# Reading a nanobody interface on the VirB7 lipoprotein, one mutation at a time

The surface covered here is a mostly greasy patch, built from loops and the edges of helices. Methionines, a phenylalanine, an isoleucine and a proline supply most of it, with a lysine, an aspartate and a glutamine around them. It belongs to the target, a bacterial protein annotated as the type IV secretion system putative lipoprotein VirB7. The binder is a nanobody, a single antibody domain that reaches its target mainly through three loops, CDR1 to CDR3.

Every structure below is modelled, and every change in binding reflects how a structure prediction model scored that variant's interface; nothing was measured in a laboratory.

Target sequence: MKKIITFLSIIIFLAGCKNEPKKETFSYKRVQENTEETKTQKSANDVTINSNDQMLFDRSVIKVKSGEPVNLTLYHTGKISKEFMGHNFVLLKEGTDVDDFAQRAMVAKDTDYIPEGDETYAYTKMIGGGESDSITFDSPEPGTYVFLCTFPGHYQIMRGDFIVE

Starting binder sequence: QVQLQESGGGLEQPGGSLRLSCATSGVNIRILKIGWYRQAPGKQRELVATFIGDRYTVYADFVEGRFTISRDNAKNTVYLQMNGLRPEDTAVYYCHAIIRDLVTGEANDYWGQGTQVTVSS

Predicted structure:
């Protein structure tokens, strides 16, 4: 029963404000600072997935609708730095040999652990604790695809199904 | 309180061998990752080899089959067998672990003090 997992991403933020001094400028991820947390209206194609210091994604199944763009945000909710507990989200094309791809990925440090080739539909940057990254991509054709983290060794645990309907 | 204790560094000639050890102490812990990083003068720390969980191993490219990571769970000790040493292997070698506290559920990383490996030219 995989519907239970999707409920977790609807969080009523609370009381994040404090007597915080005004900051110089913020990019997207810092602007909501004084603010509040809101229940967002999301389509199935607005996806949030969390990762952590225990080397886990919080979802093993993501379902989206075909024919619409996908907006995906990866969060790293931990505190350990990218160098030692980095995470990304990588969506593989159908038919990709996952073990072969992951082995090549973990030595591809110069390309942020994404090997050369045309084996991915989309990928985030590698991020560390407290960071996030957002990507937008066209939904693949209907089907089931693999997603994973390519930080060295992580794909053994950090993988799941990306289902396009 | 978690502690990592390294030993086994030293001076070797090119082609020689050393075996590093890292003993872990602590109660109510689960080791998620444990292995070795190294830092040469003026360079950043880089992965050498690590266990993920109990059995899966990851090696850096520069190892080229010369080093082997192993463990003795009865002693809570991980080893790095270093063969075919080269002058560019000269560095401080650090044990690094990511450990979950079974009481709180939190994971943290821990470093040993480092052990010097010097390979003469």
């Amino acid at each position: 029963m995989k519907k239970i997992i999707t409920f977790l991403s609807i969080i009523i933020f609370l009381a994040g404000c404090k007597n915080e001094p005004k900051k110089e400028t913020f990019s997207y991820k810092r602007v909501q600072e004084n603010t509040e947390e809101t229940k967002t209206q999301k389509s199935a194609n607005d996806v949030t997935i969390n990762s952590n210091d225990q080397m886990l994604f919080d979802r093993s199944v993501i379902k989206v609708k075909s024919g619409e763009p996908v907006n995906l945000t990866l969060y790293h909710t931990g505190k350990i730095s990218k160098e030692f507990m980095g995470h990304n989200f990588v969506l593989l094309k159908e038919g990709t040999d996952v073990d072969d791809f992951a082995q090549r990925a973990m030595v591809a440090k110069d390309t942020d652990y994404i090997p050369e080739g045309d084996e991915t539909y989309a990928y985030t940057k590698m991020i560390g604790g407290g960071e996030s990254d957002s990507i937008t991509f066209d939904s693949p054709e209907p089907g089931t695809y693999v997603f994973l983290c390519t930080f060295p060794g992580h794909y053994q645990i950090m993988r799941g199904d990306f289902i396009v309907e | 309180q978690v502690q990592l204790q390294e030993s086994g560094g030293g001076l070797e000639q090119p082609g020689g061998s050393l075996r590093l050890s890292c003993a872990t102490s602590g109660v109510n812990i689960r080791i998620l990752k444990i292995g070795w990083y190294r830092q040469a003068p003026g360079k950043q720390r880089e992965l050498v080899a690590t266990f993920i969980g109990d059995r899966y191993t990851v090696y850096a490219d520069f190892v080229e089959g010369r080093f082997t990571i192993s463990r003795d769970n009865a002693k809570n000790t991980v080893y790095l067998q270093m063969n075919g040493l080269r002058p560019e292997d000269t560095a401080v070698y650090y044990c690094h672990a990511i450990i979950r506290d079974l009481v709180t559920g939190e994971a943290n990383d821990y470093w040993g003090q480092g052990t010097q490996v010097t390979v003469s030219s």

Residues are numbered sequentially along each chain. On the target, the patch comprises D53, Q54 and M55; K79 and I80; E83, F84 and M85; M106; and the loop from F151 to H154.

In the starting design, binder Y37, H96 and W111 pack against target F84, while the side chain of K33 hydrogen-bonds to F84's backbone. In CDR3, I98 covers I80 and M85, D109 also lies on I80, N108 hydrogen-bonds to K79, and A107 sits on D53. L32 and R100 rest on Q54, which also receives a hydrogen bond from the backbone of G105. In CDR2, I52 meets M55, Y56 meets G153 and Q156, and V58 meets P152.

Each step tests mutations on the reference, meaning the best design so far. Mutations are carried forward only when they improve on it.

## Step 1: T57I and V58D

These two CDR2 mutations were made together on the starting design. The pair is predicted to bind much more weakly, so the reference did not change. V58 had packed on target P152, while T57 had no steady contact. The model could not place the variant with confidence, so its new contacts are unknown. An acidic side chain gives up greasy contact with proline, but the contacts alone do not explain so large a drop, nor which mutation caused it.

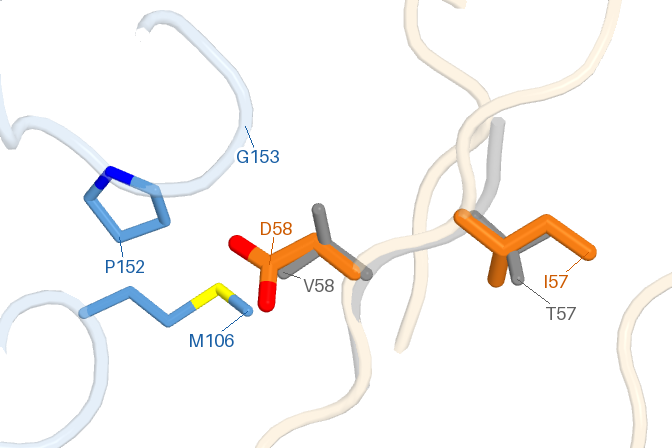
Close-up of T57I and V58D near target M106, P152 and G153, with the variant laid onto the reference's pose; old side chains are gray, new ones orange and target residues blue. Each close-up shows one of several predicted models, with close polar atoms joined by dashes; the description keeps to bonds found in a majority of the models.

## Step 2: E106H and N108L

Both mutations are in CDR3. Computed binding goes down sharply, and the starting design remained the reference. N108 had hydrogen-bonded to target K79, and E106 had only grazed the same lysine. Leucine cannot form a hydrogen bond through its side chain, so losing a polar partner for K79 is a plausible part of the cause. E106H changed at the same time, and the variant's pose was too uncertain to separate the two.

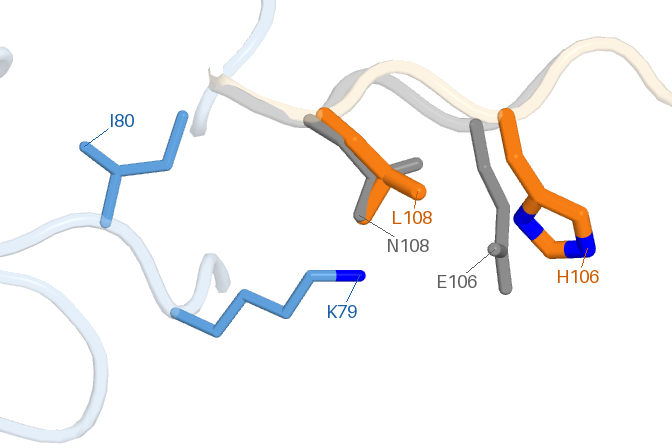
Close-up of E106H and N108L near target K79 and I80, with the variant laid onto the reference's pose.

## Step 3: V58N and D109F

Here a CDR2 mutation was joined to one in CDR3. The variant is predicted to bind far more weakly, and the reference stayed as it was. V58 had packed on P152 and D109 on I80. Phenylalanine is greasy, as I80 is, but it is also much bulkier than aspartate, and crowding may have outweighed any gain. That remains a guess, because no reliable arrangement was predicted and V58N could share the blame.

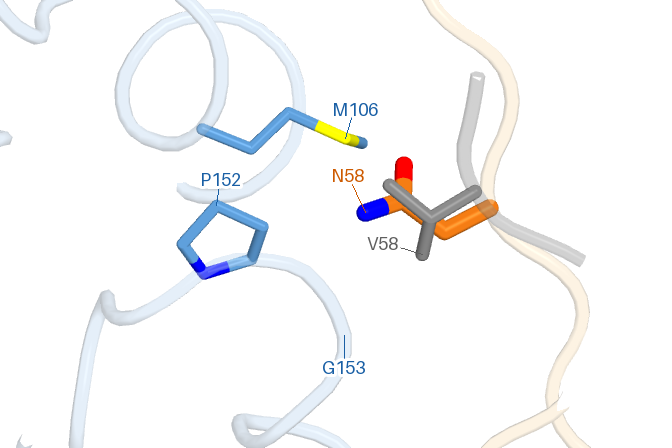
Close-up of V58N near target M106, P152 and G153.

## Step 4: Y56F and G105S

Each of these mutations is small: Y56F removes one hydroxyl, and G105S adds a short polar side chain. Even so, computed binding falls a long way, and neither was kept. Y56 had packed on G153 and Q156, and the backbone of G105 had hydrogen-bonded to Q54. Serine has a backbone too, so that bond was not ruled out by chemistry. The contacts do not account for the size of the loss, and the model settled on no dependable pose.

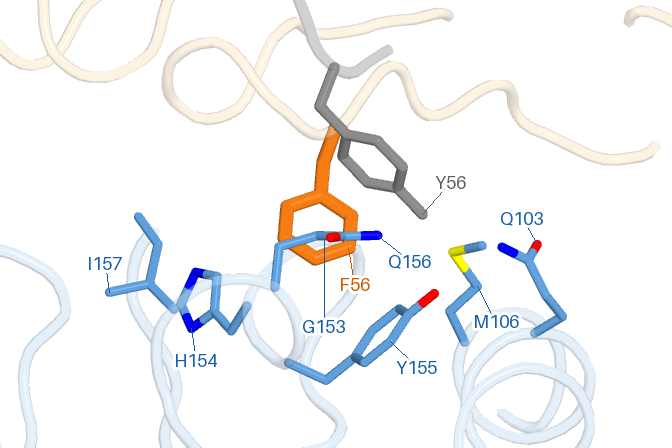
Close-up of Y56F near target residues including M106, G153 and Q156, with the variant laid onto the reference's pose.

## Step 5: I98L and A107K

Both mutations fall in CDR3. The pair is predicted to bind much more weakly, leaving the starting design as the reference. I98 had packed on I80 and M85, and A107 on D53. Lysine's positive charge might seem welcome beside an aspartate, but it is far larger than alanine, and the space may not have allowed it. I98L, a subtle change of shape, cannot be cleared, since the variant's placement was unclear.

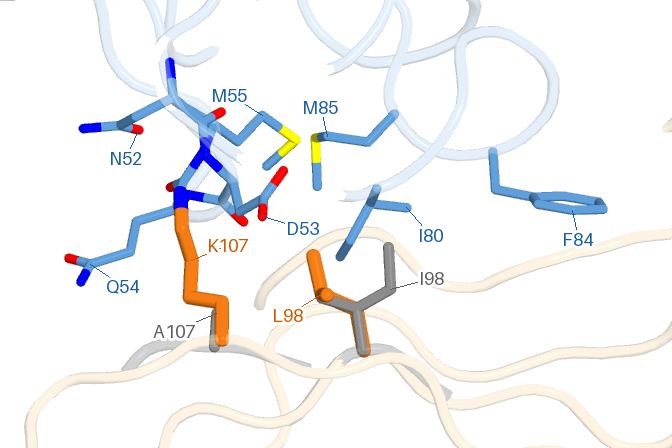
Close-up of I98L and A107K near target residues including D53, I80, F84 and M85, with the variant laid onto the reference's pose.

## Step 6: V58D, N108D and D109E

One CDR2 mutation and two neighbors in CDR3 were tested together. Computed binding goes up plainly, and the triple mutant became the new reference. N108 had hydrogen-bonded to K79; D108 forms a salt bridge with it. E109 still packs on I80, as D109 did, while D58 only brushes P152.

The binder also shifted. I52 moved from M55 to P152, I98 added F84, A107 added Q54, and D61 left V107. The opposite charges of D108 and K79 offer a likely reason for the gain, though the three mutations were not separated. V58D had also appeared in step 1, with a different partner and a very different result.

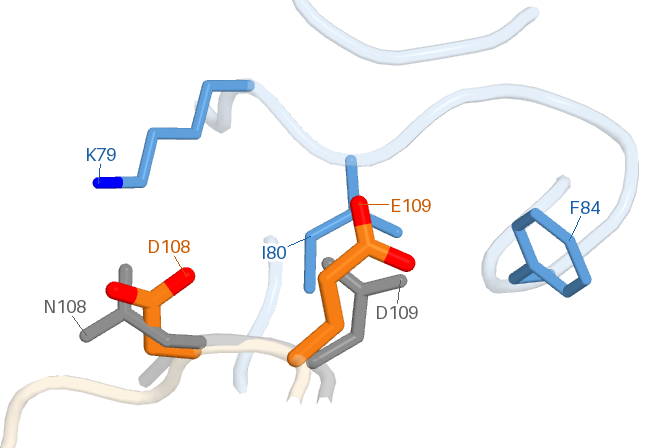
Close-up of N108D and D109E near target K79, I80 and F84.

## Step 7: I29V, D58V and D108Y

This combination returned position 58 to valine and changed two other sites. It is predicted to bind far more weakly than the reference, which was retained. I29 had no steady contact, D58 touched P152 lightly, and D108 held the salt bridge with K79. Tyrosine carries no negative charge to pair with the lysine, so losing that attraction probably hurt. The other two mutations may have contributed, and the predicted pose was not trustworthy.

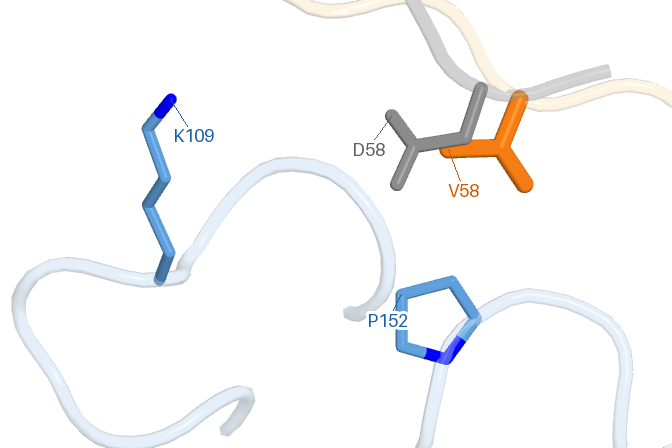
Close-up of D58V near target K109 and P152.

## Step 8: D58F, H96N and R100P

One CDR2 and two CDR3 positions changed here. Computed binding drops heavily, and the step 6 design remained the reference. H96 had packed on F84, R100 on Q54, and D58 had made slight contact with P152. Asparagine has no aromatic ring to set against F84, which is one plausible source of the loss. With three mutations and no confident placement, it cannot be called the only one.

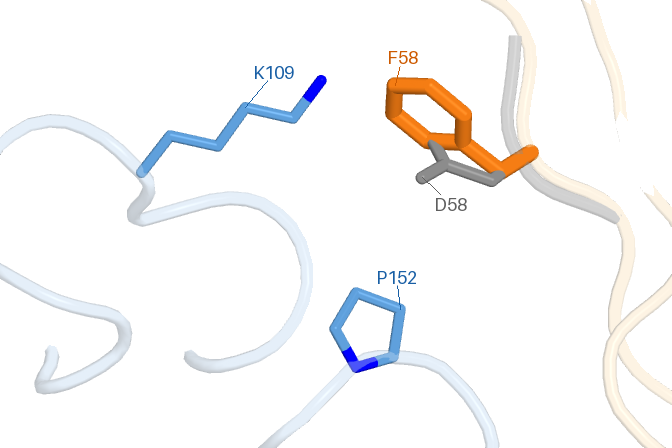
Close-up of D58F near target K109 and P152, with the variant laid onto the reference's pose.

## Step 9: R55H, Y56V and I98F

Two CDR2 mutations were paired with one in CDR3. The variant is predicted to bind much more weakly, and none of the three was adopted. In the reference, Y56 packed on M106, G153 and Q156; I98 packed on I80, F84 and M85; and R55 lightly touched Q156. Valine is much smaller than tyrosine, so it probably covers less of that surface. Whether I98F did as much harm is unknown, as the model gave no firm pose.

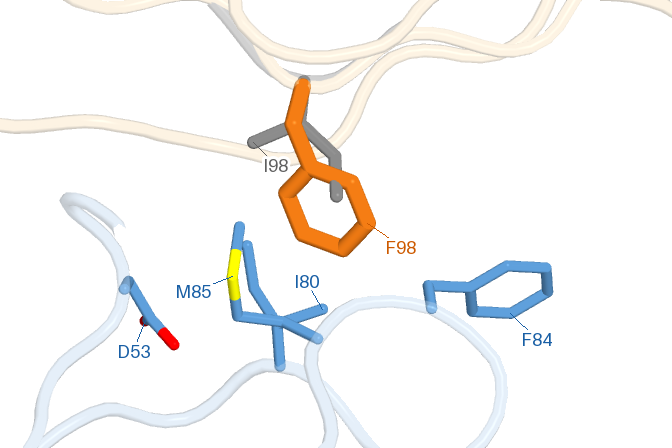
Close-up of I98F near target D53, I80, F84 and M85, with the variant laid onto the reference's pose.

## Step 10: Y56R and Y59L

Both mutations replace CDR2 tyrosines. The pair is predicted to bind more weakly, a plain loss but not a collapse, and the reference held. This time the contacts can be followed. Y56 had packed on M106, G153 and Q156, whereas R56 has no steady contact. Position 59 had none before or after.

The binder shifted as well. K33 gained a hydrogen bond to H154, and I52 traded P152 for M55, but A107 lost Q54 and E109 lost I80. Exchanging an aromatic side chain for a charged one probably cost the packing at position 56, which makes Y56R the likelier culprit, though not a proven one.

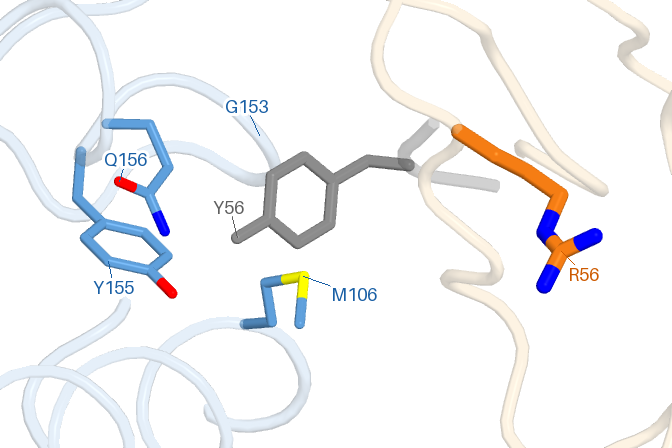
Close-up of Y56R near target M106, G153, Y155 and Q156.

## Step 11: Y56M, G105H and D108I

This set touched CDR2 once and CDR3 twice. Computed binding falls steeply, so the reference was unchanged. Y56 had its packing on M106, G153 and Q156, D108 its salt bridge with K79, and G105 a slight contact with Q54. Isoleucine is uncharged and cannot replace the salt bridge, a likely contributor. The effects of Y56M and G105H are hidden behind it, since the variant's pose was unresolved.

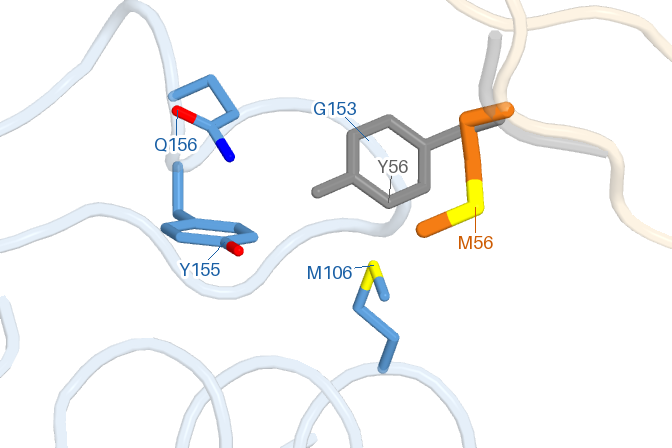
Close-up of Y56M near target M106, G153, Y155 and Q156, with the variant laid onto the reference's pose.

## Step 12: H96L and A107V

Two CDR3 residues were replaced with greasy ones. The variant is predicted to bind far more weakly, and the step 6 design stayed on as the reference. H96 had packed on F84, and A107 on D53 and Q54. Leucine is greasy but lacks an aromatic ring, which may matter beside F84. Valine is also bulkier than alanine. Which mutation weighed more cannot be told without a reliable pose.

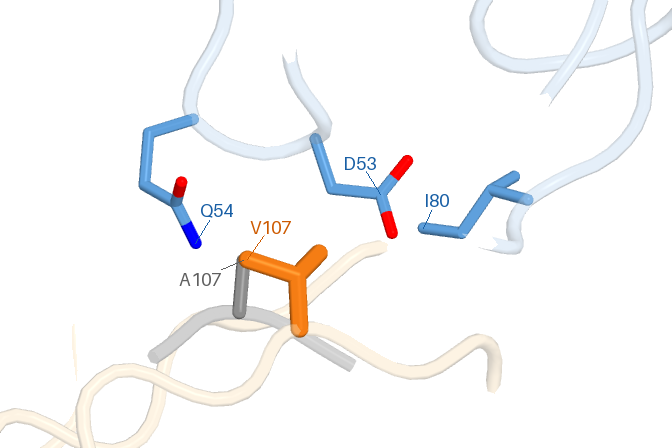
Close-up of A107V near target D53, Q54 and I80.

## Step 13: L32I and R100L

One mutation is in CDR1 and the other in CDR3. Together they are predicted to bind more tightly, a clear gain, and both were carried into a new reference. L32 had packed on Q54; I32 packs on Q54 and M55. R100 had packed on Q54, and L100 still does. I52 also gained M55, while A107 lost Q54. Added greasy contact with M55 is a reasonable explanation, but the pair was never split.

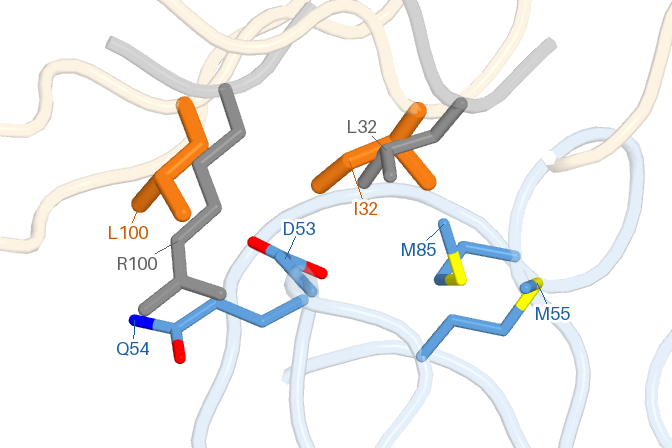
Close-up of L32I and R100L near target D53, Q54, M55 and M85.

## Step 14: I52V and T57I

Both mutations are in CDR2. Computed binding rises again by a plain margin, and this design became the reference. I52 had packed on M55, P152 and G153; the smaller V52 keeps M55 and G153 but not P152. Position 57 has no steady contact either way. The contact list therefore does not explain the improvement. T57I was also part of step 1's large loss, a reminder that a mutation's effect can depend on its company.

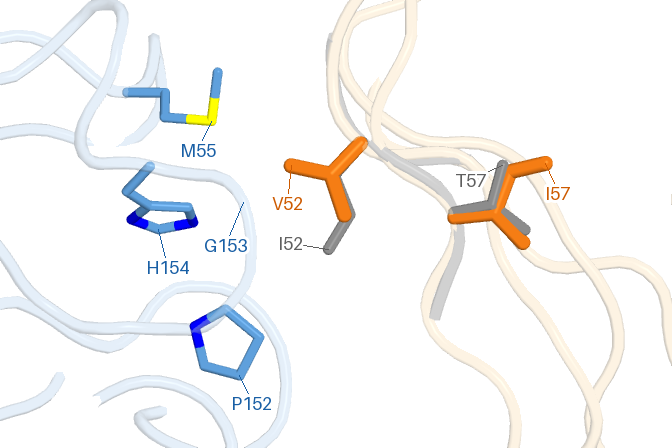
Close-up of I52V and T57I near target M55, P152, G153 and H154, with the old binder laid onto the new pose.

## Step 15: V52S, I98W and A107T

A CDR2 mutation was combined with two in CDR3. The triple mutant is predicted to bind much more weakly, and the step 14 design was kept. V52 had packed on M55 and G153, I98 on I80, F84 and M85, and A107 on D53. Serine is small and polar, a poor substitute for valine against methionine. Tryptophan's bulk could also have hurt, and the uncertain pose leaves the shares undecided.

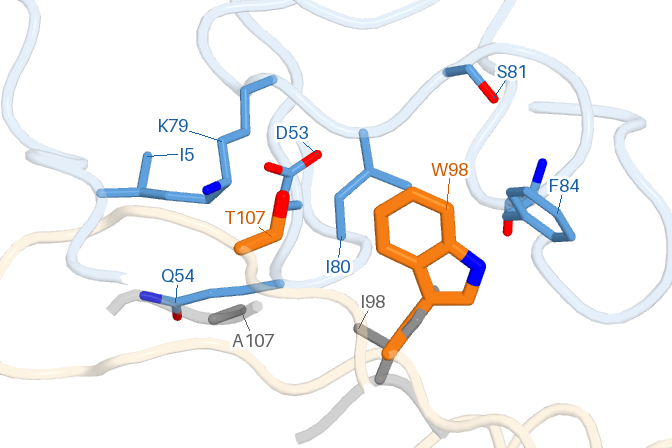
Close-up of I98W and A107T near target residues including D53, I80 and F84, with the variant laid onto the reference's pose.

## Step 16: T104F and G105K

These neighboring CDR3 mutations leave computed binding about where it was. With no gain, they were not carried forward. The backbone of G105 had hydrogen-bonded to Q54, whereas K105 only skims that residue. Position 104 has no steady contact as threonine or phenylalanine. Losing the hydrogen bond with no net change suggests that it contributes little, or that something else made up for it.

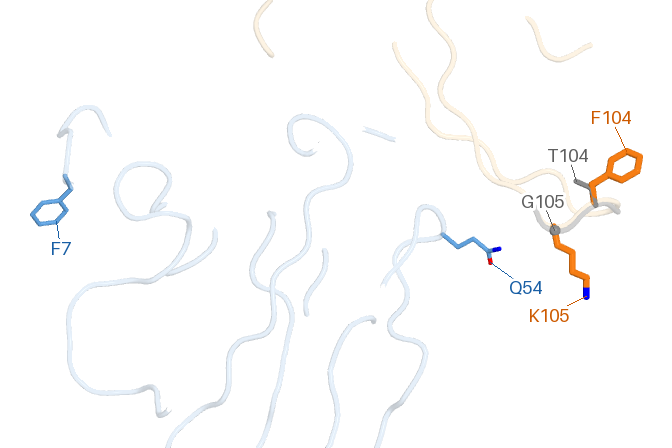
Close-up of T104F and G105K near target F7 and Q54.

## The final design

The best design is the one from step 14. It carries L32I, I52V, T57I, V58D, R100L, N108D and D109E, and is predicted to bind far more tightly than the start, with a confidently modelled interface.

Final binder sequence: QVQLQESGGGLEQPGGSLRLSCATSGVNIRIIKIGWYRQAPGKQRELVATFVGDRYIDYADFVEGRFTISRDNAKNTVYLQMNGLRPEDTAVYYCHAIILDLVTGEADEYWGQGTQVTVSS

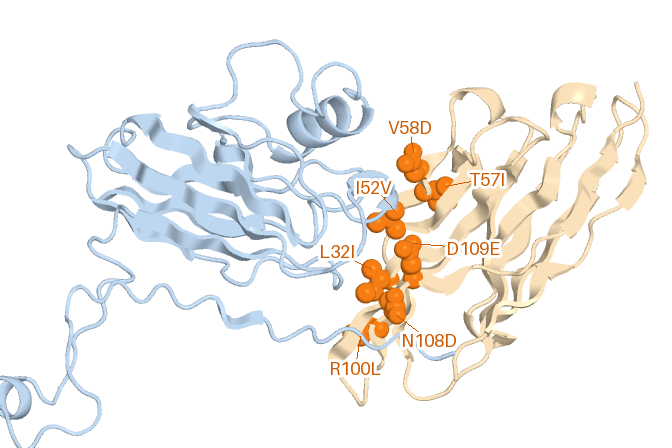
The whole final complex, with the target in pale blue, the binder in pale orange and the side chains that differ from the start as orange spheres.

## What this target wants from a binder

The predictions favor an aromatic cluster around target F84. Y37, H96 and W111 all pack there, and K33 adds a hydrogen bond to its backbone. Only H96 was tested: asparagine and leucine both appeared in failed combinations, so keeping histidine is the safer choice.

Position 108 should be acidic, to face K79. Aspartate came in with a gain, while leucine, tyrosine and isoleucine all appeared in large losses. Next to it, position 109 accepts aspartate or glutamate against I80; phenylalanine accompanied a failure.

Position 98 favors isoleucine, set against I80, F84 and M85. Leucine, phenylalanine and tryptophan each coincided with a steep loss. Position 107 favors small alanine beside D53, since lysine, valine and threonine all fared badly in combination.

Tyrosine is favored at position 56, near M106 and the P152–G153 loop. Phenylalanine, valine, arginine and methionine all came with losses, and arginine's is the easiest to trace. Greasy side chains suit positions 32, 52 and 100, around Q54 and M55; serine at 52 and proline at 100 belonged to failed sets.

Other positions call for more caution. At 105, glycine is a sensible default: serine and histidine accompanied losses, but lysine made no difference. V58D and T57I each appeared in both a failure and a success, so neither can be judged apart from its background. What the predictions advise against most consistently is removing the negative charge opposite K79, replacing Y56, or enlarging A107.